# Reading a Designed Interface: A Minibinder Against a Bacterial Oxidoreductase

The target is an oxidoreductase from Gammaproteobacteria; the sequence shown may be only one domain of it.

Target sequence: MKGAMEVLTRYQAKELGGRGISVNIIAPGAIETNFGGGEVRDNAEVNRHIAAQTALGRVGLPDDIGDAIAALLSDELAWMNAQRVEVSGGMFL

Starting minibinder, 91 residues: STWADFAKEFLKTLKGETIPIVIKIPDEDGDEPLVGLIYRDKNGHISVVLISLSREALEEYPPASPENTSESDEELEEIAEAAAEMARAAQ

Structures and outcomes alike are computed, not measured: the effect of each sequence change is inferred from how a structure prediction model rates the interface, and whether any design really binds is unknown.

## Tyr for Ile23, Met for Ile46, Tyr for Val49

The first design puts tyrosine in place of Ile23, methionine in place of Ile46 and tyrosine in place of Val49, all on binder strands. Ile23 lightly meets target Leu8 and Gln12, and Ile46 covers target Ile21. Val49 sits among target Ile26, Ile69, Leu72 and Leu73.

The modelled interface deteriorates sharply, and the starting design remains the incumbent. The model finds no trustworthy placement for the binder, so no new contacts can be read. Tyrosine is much larger than valine, and crowding at position 49 may contribute.

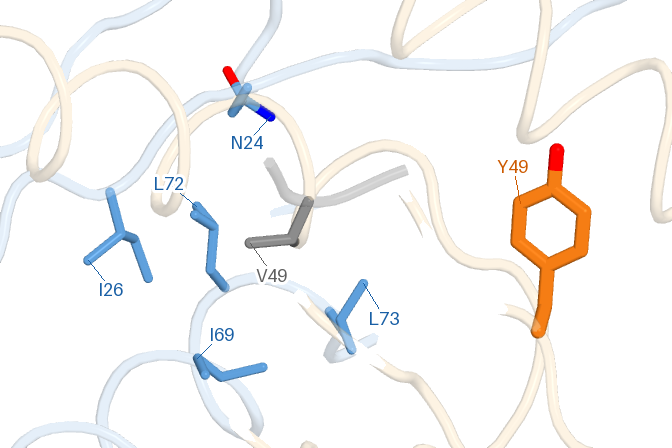
Tyrosine in place of binder Val49, with the variant laid onto the earlier design's pose, near target Asn24, Ile26, Ile69, Leu72 and Leu73; the old side chain is gray, the new one orange and the target's residues blue. Here and below, any dashes link polar atoms that lie close in one sampled model; the text follows the consensus of the predictions, so the two can differ.

## Phe for Leu34, Arg for Leu53, Leu for Ala83, Gly for Ala87

Here phenylalanine stands in place of Leu34, arginine in place of Leu53, leucine in place of Ala83 and glycine in place of Ala87. Leu34 packs against target Met5 and Ile25, and Leu53, in a loop, against target Phe35. On helix 3, Ala83 makes a backbone hydrogen bond to target Gln12, and Ala87 touches target Leu8.

Again the modelled interface deteriorates sharply, and the incumbent stays. The binder's position is too uncertain to interpret. Exchanging a nonpolar leucine for a charged arginine beside Phe35 may hurt, but four changes came together.

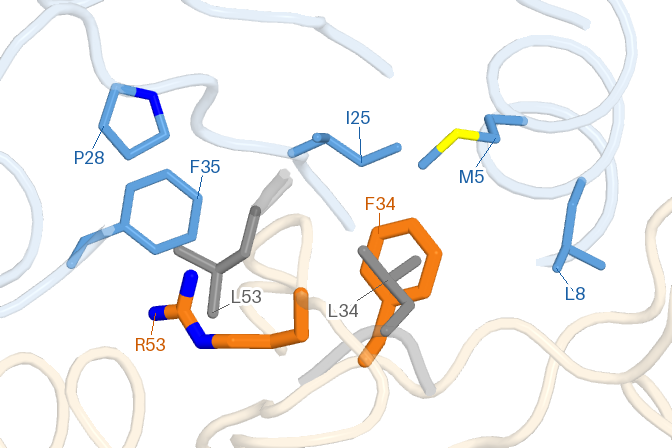
Phenylalanine in place of binder Leu34 and arginine in place of Leu53, near target Met5, Leu8, Ile25, Pro28 and Phe35.

## Ala for Leu34, Arg for His45, Glu for Ala57

This design has alanine in place of Leu34, arginine in place of His45 and glutamate in place of Ala57. Leu34 packs against target Met5 and Ile25, His45 has no steady partner, and Ala57 on helix 2 rests against target Phe35.

The modelled interface improves, and all three substitutions carry forward in a new incumbent. Arg45 forms a salt bridge with target Asp75, hydrogen-bonds to the backbone of Leu73 and Ser74, and packs against Ala78. Ala34 keeps only a light touch on Met5, while Glu57 still meets Phe35. The likeliest help is Arg45's positive charge beside a negative aspartate, though no design isolates it.

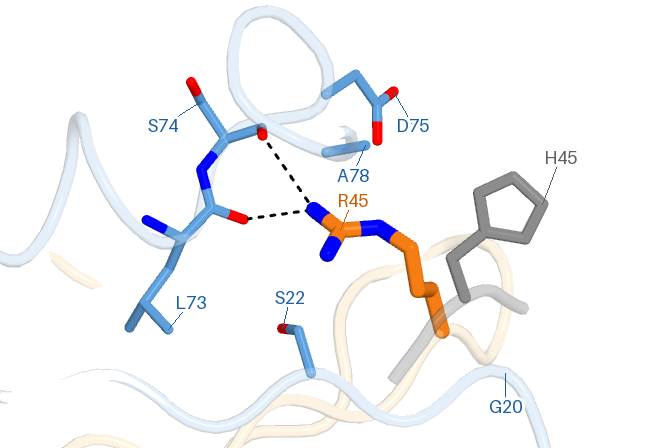
Arginine in place of binder His45, near target Gly20, Ser22, Leu73, Ser74, Asp75 and Ala78.

## Leu for Ala7, Asp for Glu9, Arg for Phe10

Three helix 1 substitutions come next: leucine in place of Ala7, aspartate in place of Glu9 and arginine in place of Phe10. Ala7 has no steady contact, Glu9 lies against target Pro62, and Phe10 packs on target Pro62 and Ile65.

The modelled interface holds about level, so the incumbent is kept. Arg10 gains a salt bridge with target Asp63 and packs on Pro62 and Gly66, but gives up Ile65. Leu7 grazes Ile69, Asp9 loses Pro62, and binder Phe6 picks Pro62 up. A new charge pair may roughly offset the lost nonpolar contact.

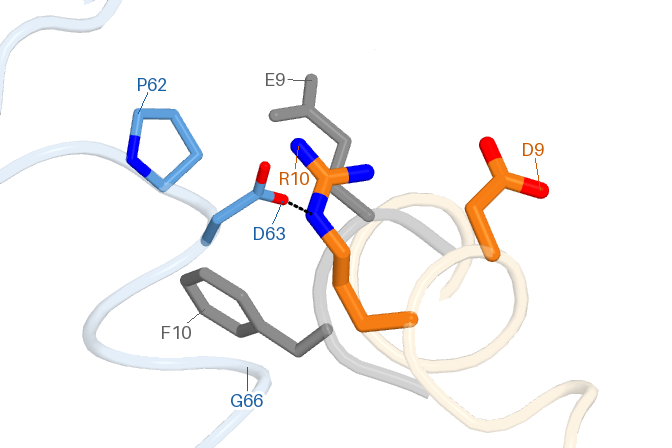
Arginine in place of binder Phe10 and aspartate in place of Glu9, with the old binder laid onto the new pose, near target Pro62, Asp63 and Gly66.

## Gln for Thr13, Leu for Glu32, Trp for Val48, Asn for Val49

Now glutamine replaces Thr13, leucine Glu32, tryptophan Val48 and asparagine Val49. Thr13 lightly meets target Gly66, Asp67 and Ala70; Glu32 skims target Met1. Val48 packs on target Val23 and shares backbone hydrogen bonds with Ser22 and Asn24. Val49 faces target Ile26, Leu72 and Leu73.

The result is a sharp deterioration in the modelled interface, and the incumbent survives. No dependable pose emerges. Polar asparagine is probably a poor match for the nonpolar residues around position 49, although the other changes may share the blame.

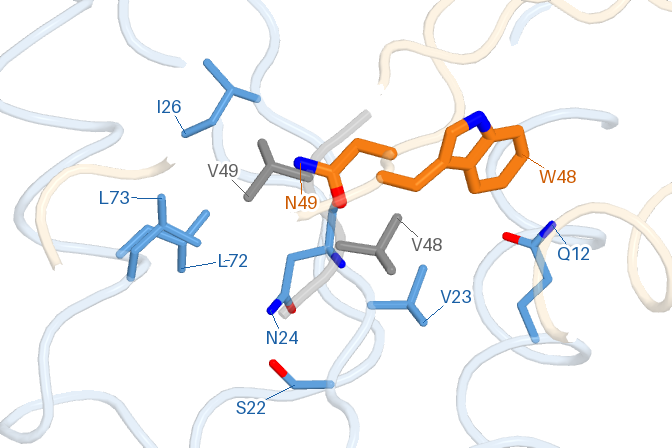
Tryptophan in place of binder Val48 and asparagine in place of Val49, with the variant laid onto the earlier design's pose, near target Gln12, Ser22, Val23, Asn24, Ile26, Leu72 and Leu73.

## Lys for Ile25, Ile for Glu57, Gly for Ala83

This design carries lysine in place of Ile25, isoleucine in place of Glu57 and glycine in place of Ala83. Ile25 packs against target Ala4, Met5 and Leu8, Glu57 against target Phe35, and Ala83 offers its backbone hydrogen bond to target Gln12.

The modelled interface plainly deteriorates; the incumbent is unchanged. This time the pose is readable. Lys25 makes no steady contact, Gly83 loses the bond to Gln12, and Ile57 still covers Phe35. Nearby, Met86 lets go of target Glu15 and Leu16. A charged lysine probably suits the nonpolar patch around Met5 badly.

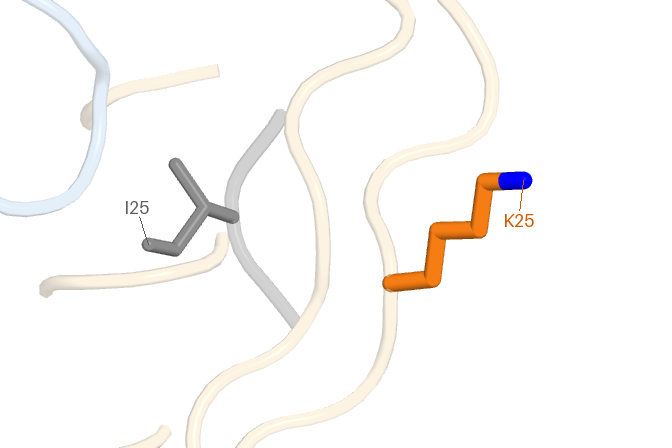
Lysine in place of binder Ile25, with the old binder laid onto the new pose; no target residue is close enough to be drawn.

## Gln for Ile46, Ile for Val49, Phe for Ser52, Gln for Glu60

Glutamine now stands in place of Ile46, isoleucine in place of Val49, phenylalanine in place of Ser52 and glutamine in place of Glu60. Ile46 covers target Ile21, and Val49 meets target Ile26, Leu72 and Leu73. Ser52 packs on target Ala27 and shares backbone hydrogen bonding with Ile26. Glu60 packs on target Phe35 and hydrogen-bonds to the backbone of Gly36.

Once more the modelled interface deteriorates sharply, leaving the incumbent in place. The model settles on no clear arrangement. Phenylalanine is far bulkier than serine and may not fit at position 52, but the cause cannot be separated.

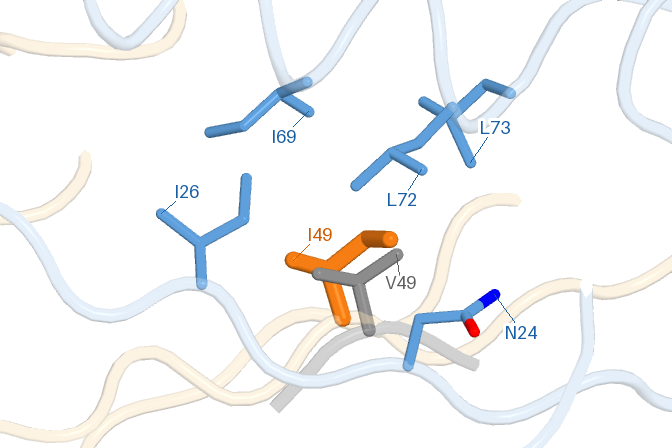
Isoleucine in place of binder Val49, near target Asn24, Ile26, Ile69, Leu72 and Leu73.

## Lys for Glu9, Val for Ile25, Glu for Arg45, Lys for Glu57

Lysine takes the place of both Glu9 and Glu57, valine that of Ile25 and glutamate that of Arg45. Glu9 touches target Pro62, Ile25 packs on Ala4, Met5 and Leu8, and Glu57 lies on Phe35. Arg45 holds its salt bridge to target Asp75 and its bonds to the Leu73 and Ser74 backbone.

A sharp deterioration of the modelled interface follows, and the incumbent stands. Its new contacts are unreadable. Glutamate at position 45 would set negative charge near negative Asp75, a plausible source of trouble.

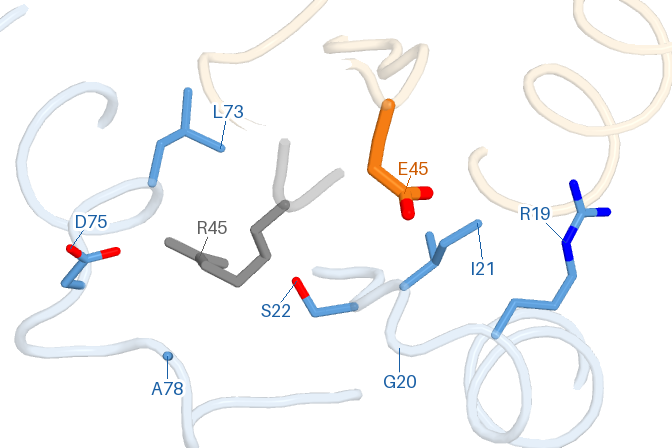
Glutamate in place of binder Arg45, with the variant laid onto the earlier design's pose, near target Arg19, Gly20, Ile21, Ser22, Leu73, Asp75 and Ala78.

## Ile for Leu14, Gly for Glu60, Asp for Glu78

The substitutions are isoleucine in place of Leu14, glycine in place of Glu60 and aspartate in place of Glu78. Leu14 packs on target Ile69, Ala70 and Leu73. Glu60 meets Phe35 and the Gly36 backbone, and Glu78 forms a salt bridge with target Arg19.

The modelled interface is essentially unchanged, so the incumbent is retained. Ile14 keeps all three neighbors, as expected for a similar nonpolar side chain. Gly60 and Asp78 lose their contacts, while Ser52 gains target Met5. The model seems able to spare the contacts at 60 and 78 in this setting.

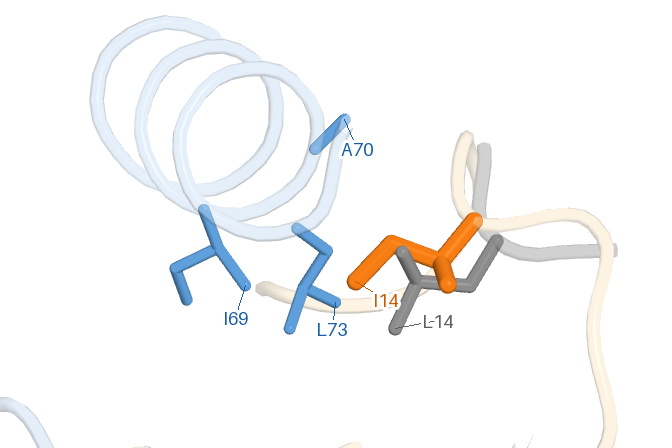
Isoleucine in place of binder Leu14, near target Ile69, Ala70 and Leu73.

## Trp for Leu37, Asn for Ser47, Lys for Glu57

Tryptophan replaces Leu37, asparagine Ser47 and lysine Glu57. Leu37 lightly meets target Leu73, Ser47 hydrogen-bonds to target Ser22, and Glu57 packs against target Phe35.

The modelled interface deteriorates sharply, and the incumbent holds its place. With no reliable pose, the contacts do not explain the size of the drop.

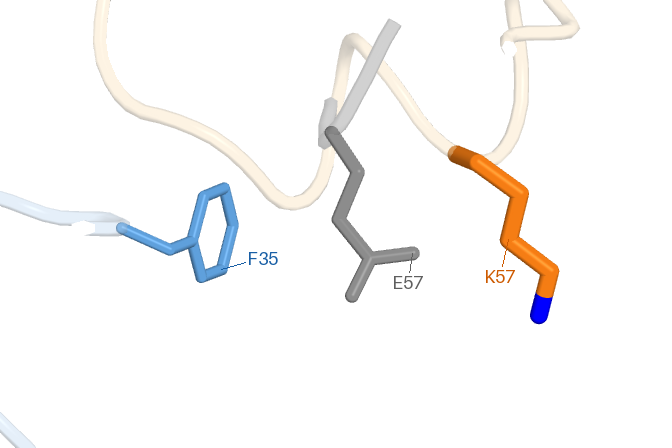
Lysine in place of binder Glu57, with the variant laid onto the earlier design's pose, near target Phe35.

## Val for Phe10, Ser for Asp41, Asn for Ile46, Val for Glu60

Here valine replaces Phe10 and Glu60, serine replaces Asp41, and asparagine replaces Ile46. Phe10 packs on target Pro62 and Ile65, Ile46 on Ile21, and Glu60 on Phe35, with a hydrogen bond to the Gly36 backbone. Asp41 lies close to the like-charged target Asp75.

Sharp deterioration of the modelled interface is the outcome, and the incumbent remains. The new placement cannot be trusted. Removing Asp41's charge does not rescue the design; polar asparagine facing Ile21 is one possible weakness among four changes.

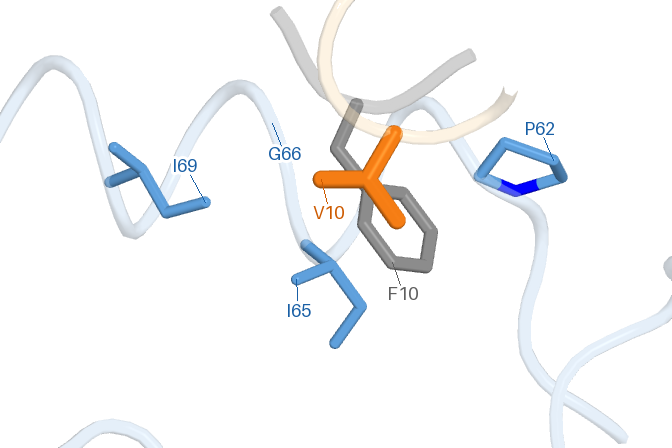
Valine in place of binder Phe10, near target Pro62, Ile65, Gly66 and Ile69.

## Lys for Glu9, Ser for Val49, Leu for Ala87

Lysine goes in place of Glu9, serine in place of Val49 and leucine in place of Ala87. These residues meet, in turn, target Pro62; target Ile26, Leu72 and Leu73; and target Leu8.

The modelled interface deteriorates sharply again, with no change of incumbent. The pose is unresolved. Serine is smaller and more polar than valine, so it probably serves the nonpolar surroundings of position 49 less well.

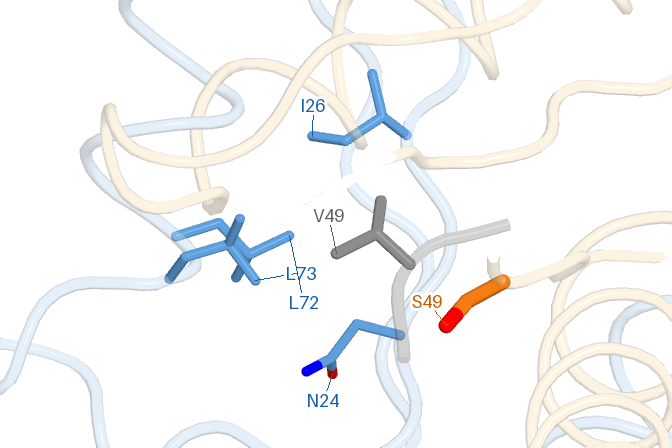
Serine in place of binder Val49, with the variant laid onto the earlier design's pose, near target Asn24, Ile26, Leu72 and Leu73.

## Trp for Tyr39, Ile for Arg45, Phe for Leu50, Glu for Tyr61

This design combines tryptophan in place of Tyr39, isoleucine in place of Arg45, phenylalanine in place of Leu50 and glutamate in place of Tyr61. Tyr39 packs on target Leu73, and Arg45 pairs with Asp75. Leu50 touches Met5 while its backbone bonds with Asn24 and Ile26. Tyr61 packs on Phe35 and hydrogen-bonds to its backbone.

The modelled interface suffers a sharp deterioration, and the incumbent continues. No contact can be assigned with confidence. Uncharged isoleucine cannot form the salt bridge to Asp75, which may be part of the loss.

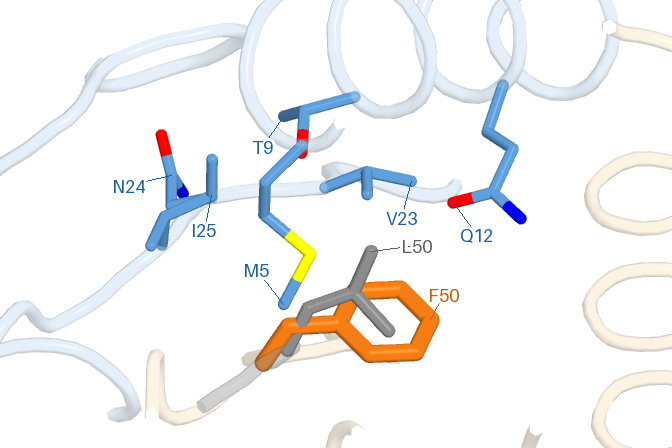
Phenylalanine in place of binder Leu50, near target Met5, Thr9, Gln12, Val23, Asn24 and Ile25.

## His for Ile46, Tyr for Glu56, Ile for Ala87

Histidine stands in place of Ile46, tyrosine in place of Glu56 and isoleucine in place of Ala87. Their predecessors pack on target Ile21, Phe35 and Leu8 respectively.

The modelled interface deteriorates sharply, and the incumbent is kept. The model again offers no firm pose. Histidine is more polar than isoleucine and may suit Ile21 less, but the evidence does not single it out.

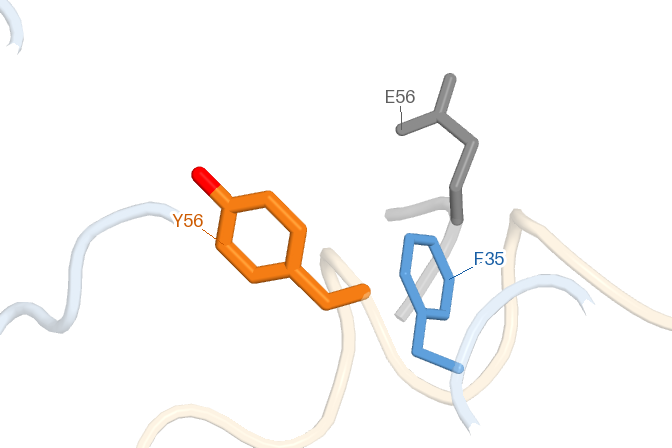
Tyrosine in place of binder Glu56, with the variant laid onto the earlier design's pose, near target Phe35.

## Arg for Phe10, Asn for Leu50, Val for Ile51, Val for Ala84

Arginine returns in place of Phe10, joined by asparagine in place of Leu50 and valine in place of Ile51 and Ala84. Phe10 packs on target Pro62 and Ile65, Leu50 on Met5 and Ile51 on Pro28. Ala84 has no steady contact.

The modelled interface stays about the same, so none of these changes is adopted. Arg10 forms salt bridges with target Asp63 and Asp67. Asn50 hydrogen-bonds to Thr9 and Gln12 and keeps the backbone bonds, and Val51 reaches Pro28 and Ile69. Against this, Ser47 loses its bond to Ser22, and Leu14 loses Leu73. The new polar contacts may be offset by such losses.

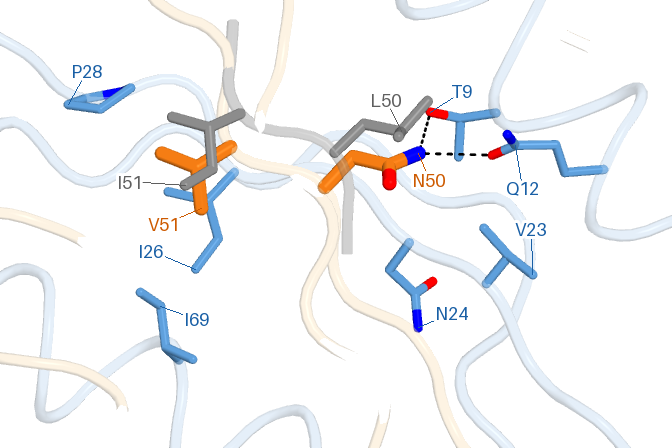
Asparagine in place of binder Leu50 and valine in place of Ile51, near target Thr9, Gln12, Val23, Asn24, Ile26, Pro28 and Ile69.

## Asn for Val48, Trp for Ile79, Thr for Met86

The substitutions are asparagine in place of Val48, tryptophan in place of Ile79 and threonine in place of Met86. Val48 packs on target Val23, Ile79 on Ile21, and Met86 on Tyr11, Gln12, Glu15 and Leu16.

The modelled interface deteriorates sharply; the incumbent stays. Its geometry is left undefined. Threonine is shorter than methionine and probably covers less of that helical surface.

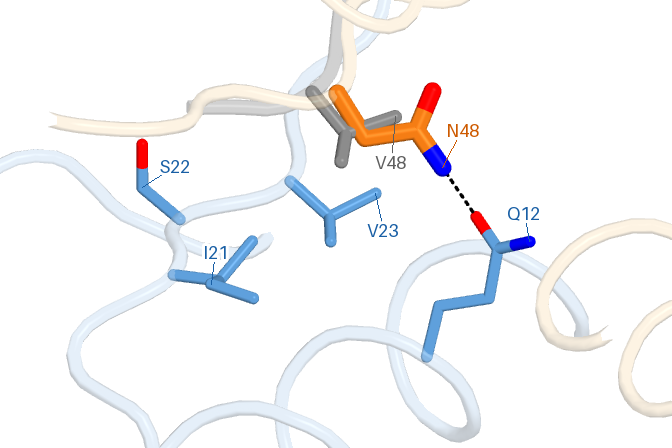
Asparagine in place of binder Val48, near target Gln12, Ile21, Ser22 and Val23.

## Tyr for Phe10, Phe for Leu50, Ala for Glu57

Tyrosine replaces Phe10, phenylalanine Leu50 and alanine Glu57. The old residues pack on target Pro62 and Ile65, on Met5, and on Phe35.

The modelled interface neither gains nor loses appreciably, and the incumbent stays. Tyr10 and Ala57 keep their predecessors' neighbors. Phe50 trades Met5 for Val23 but retains the backbone bonds, while Leu14 loses Leu73. Tyrosine preserves the aromatic ring at position 10, which may explain the tolerance there.

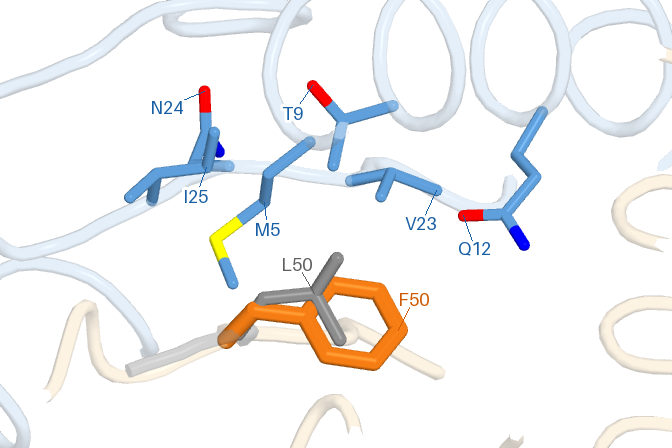
Phenylalanine in place of binder Leu50, near target Met5, Thr9, Gln12, Val23, Asn24 and Ile25.

## Tyr for Val49, Asp for Leu50, Gly for Glu60

Tyrosine stands in place of Val49, aspartate in place of Leu50 and glycine in place of Glu60. Val49 packs on target Ile26, Leu72 and Leu73, Leu50 on Met5, and Glu60 on Phe35.

The modelled interface deteriorates sharply, and the incumbent is untouched. No pose is secure. Glycine at 60 was tolerated in an earlier combination, so suspicion falls more on 49 and 50, where a bulky ring and a negative charge replace modest nonpolar side chains.

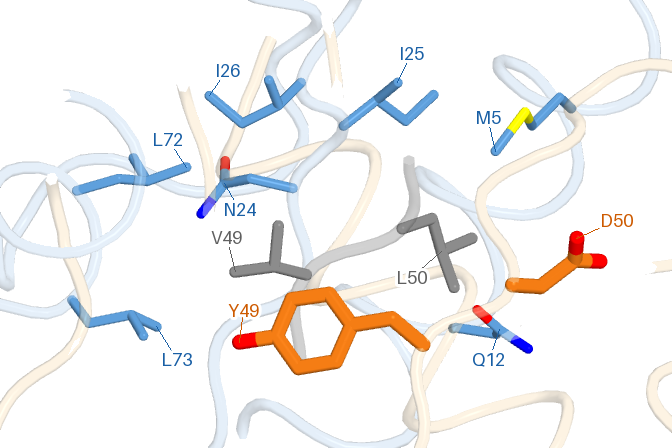
Aspartate in place of binder Leu50 and tyrosine in place of Val49, with the variant laid onto the earlier design's pose, near target Met5, Gln12, Asn24, Ile25, Ile26, Leu72 and Leu73.

## His for Phe6, Lys for Phe10, Tyr for Pro33, Asn for Leu50

This design places histidine in place of Phe6, lysine in place of Phe10, tyrosine in place of Pro33 and asparagine in place of Leu50. Phe6 packs on target Thr33, Phe10 on Pro62 and Ile65, and Leu50 on Met5. Pro33 has no steady contact.

The modelled interface improves by a large margin, and all four substitutions enter the new incumbent. His6 packs on Pro62 and hydrogen-bonds to Asp63; Lys10 forms a salt bridge with Asp67. Asn50 bonds to Thr9 and Gln12, Tyr33 skims Met5, and unchanged Trp3 now packs on Pro62, Ile65 and Ile69. Polar and positive groups probably suit the acidic edge of this site. Yet Arg10 with Asn50 earlier brought no gain, so the credit cannot be assigned to either alone.

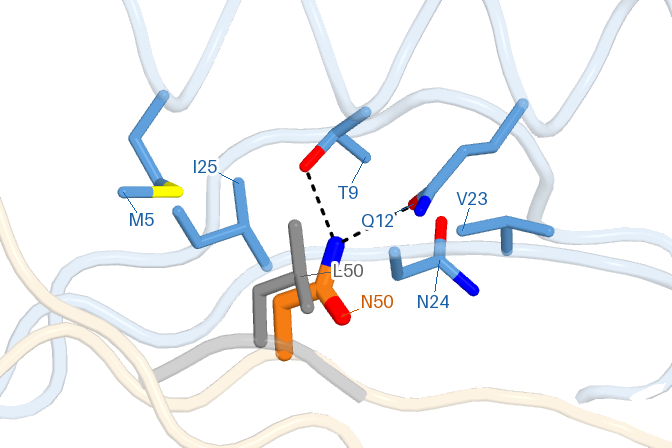
Asparagine in place of binder Leu50, near target Met5, Thr9, Gln12, Val23, Asn24 and Ile25.

## The best design overall

The last incumbent is the overall best, with a modelled interface far better than the start's. It carries His6, Lys10, Tyr33, Ala34, Arg45, Asn50 and Glu57.

Final sequence: STWADHAKEKLKTLKGETIPIVIKIPDEDGDEYAVGLIYRDKNGRISVVNISLSREELEEYPPASPENTSESDEELEEIAEAAAEMARAAQ

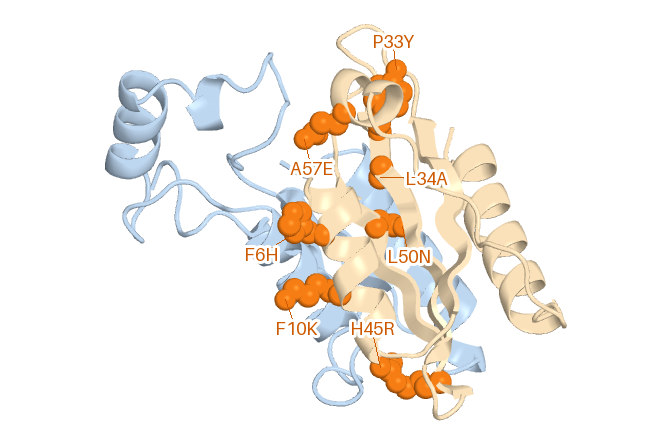
The whole final complex, with the target pale blue, the binder pale orange and the side chains that differ from the start shown as orange spheres.

## What this target wants from a binder

The predictions favor a nonpolar center with charged and polar groups around it. At binder position 49, valine fits among target Ile26, Leu72 and Leu73; tyrosine, asparagine, isoleucine and serine all appear only in sharply worse designs. Ile46, against target Ile21, shows the same pattern. Ile25 deserves caution too: lysine there loses the nonpolar patch of Ala4, Met5 and Leu8. Because other changes came along each time, these are strong hints, not proofs.

Around that center, charge should complement the target. Arginine at 45 suits Asp75, while glutamate and isoleucine there occur in failing combinations. Lysine at 10 can pair with Asp67, and histidine at 6 can bond to Asp63. Position 10 also tolerates arginine or tyrosine. At 50, asparagine can reach Thr9 and Gln12; phenylalanine gives mixed results, and aspartate appears only in a sharply worse design.

On helix 3, the predictions favor keeping Met86 on its broad helical patch and small Ala87 beside Leu8. Near Phe35, position 57 accepts glutamate or alanine, whereas lysine there appears only in sharply worse designs. Contacts at 60 and 78 look more expendable, since one design loses both without a clear penalty. The advice, then, is to protect the nonpolar center, match charges at its edge, and test substitutions singly where the cause remains tangled.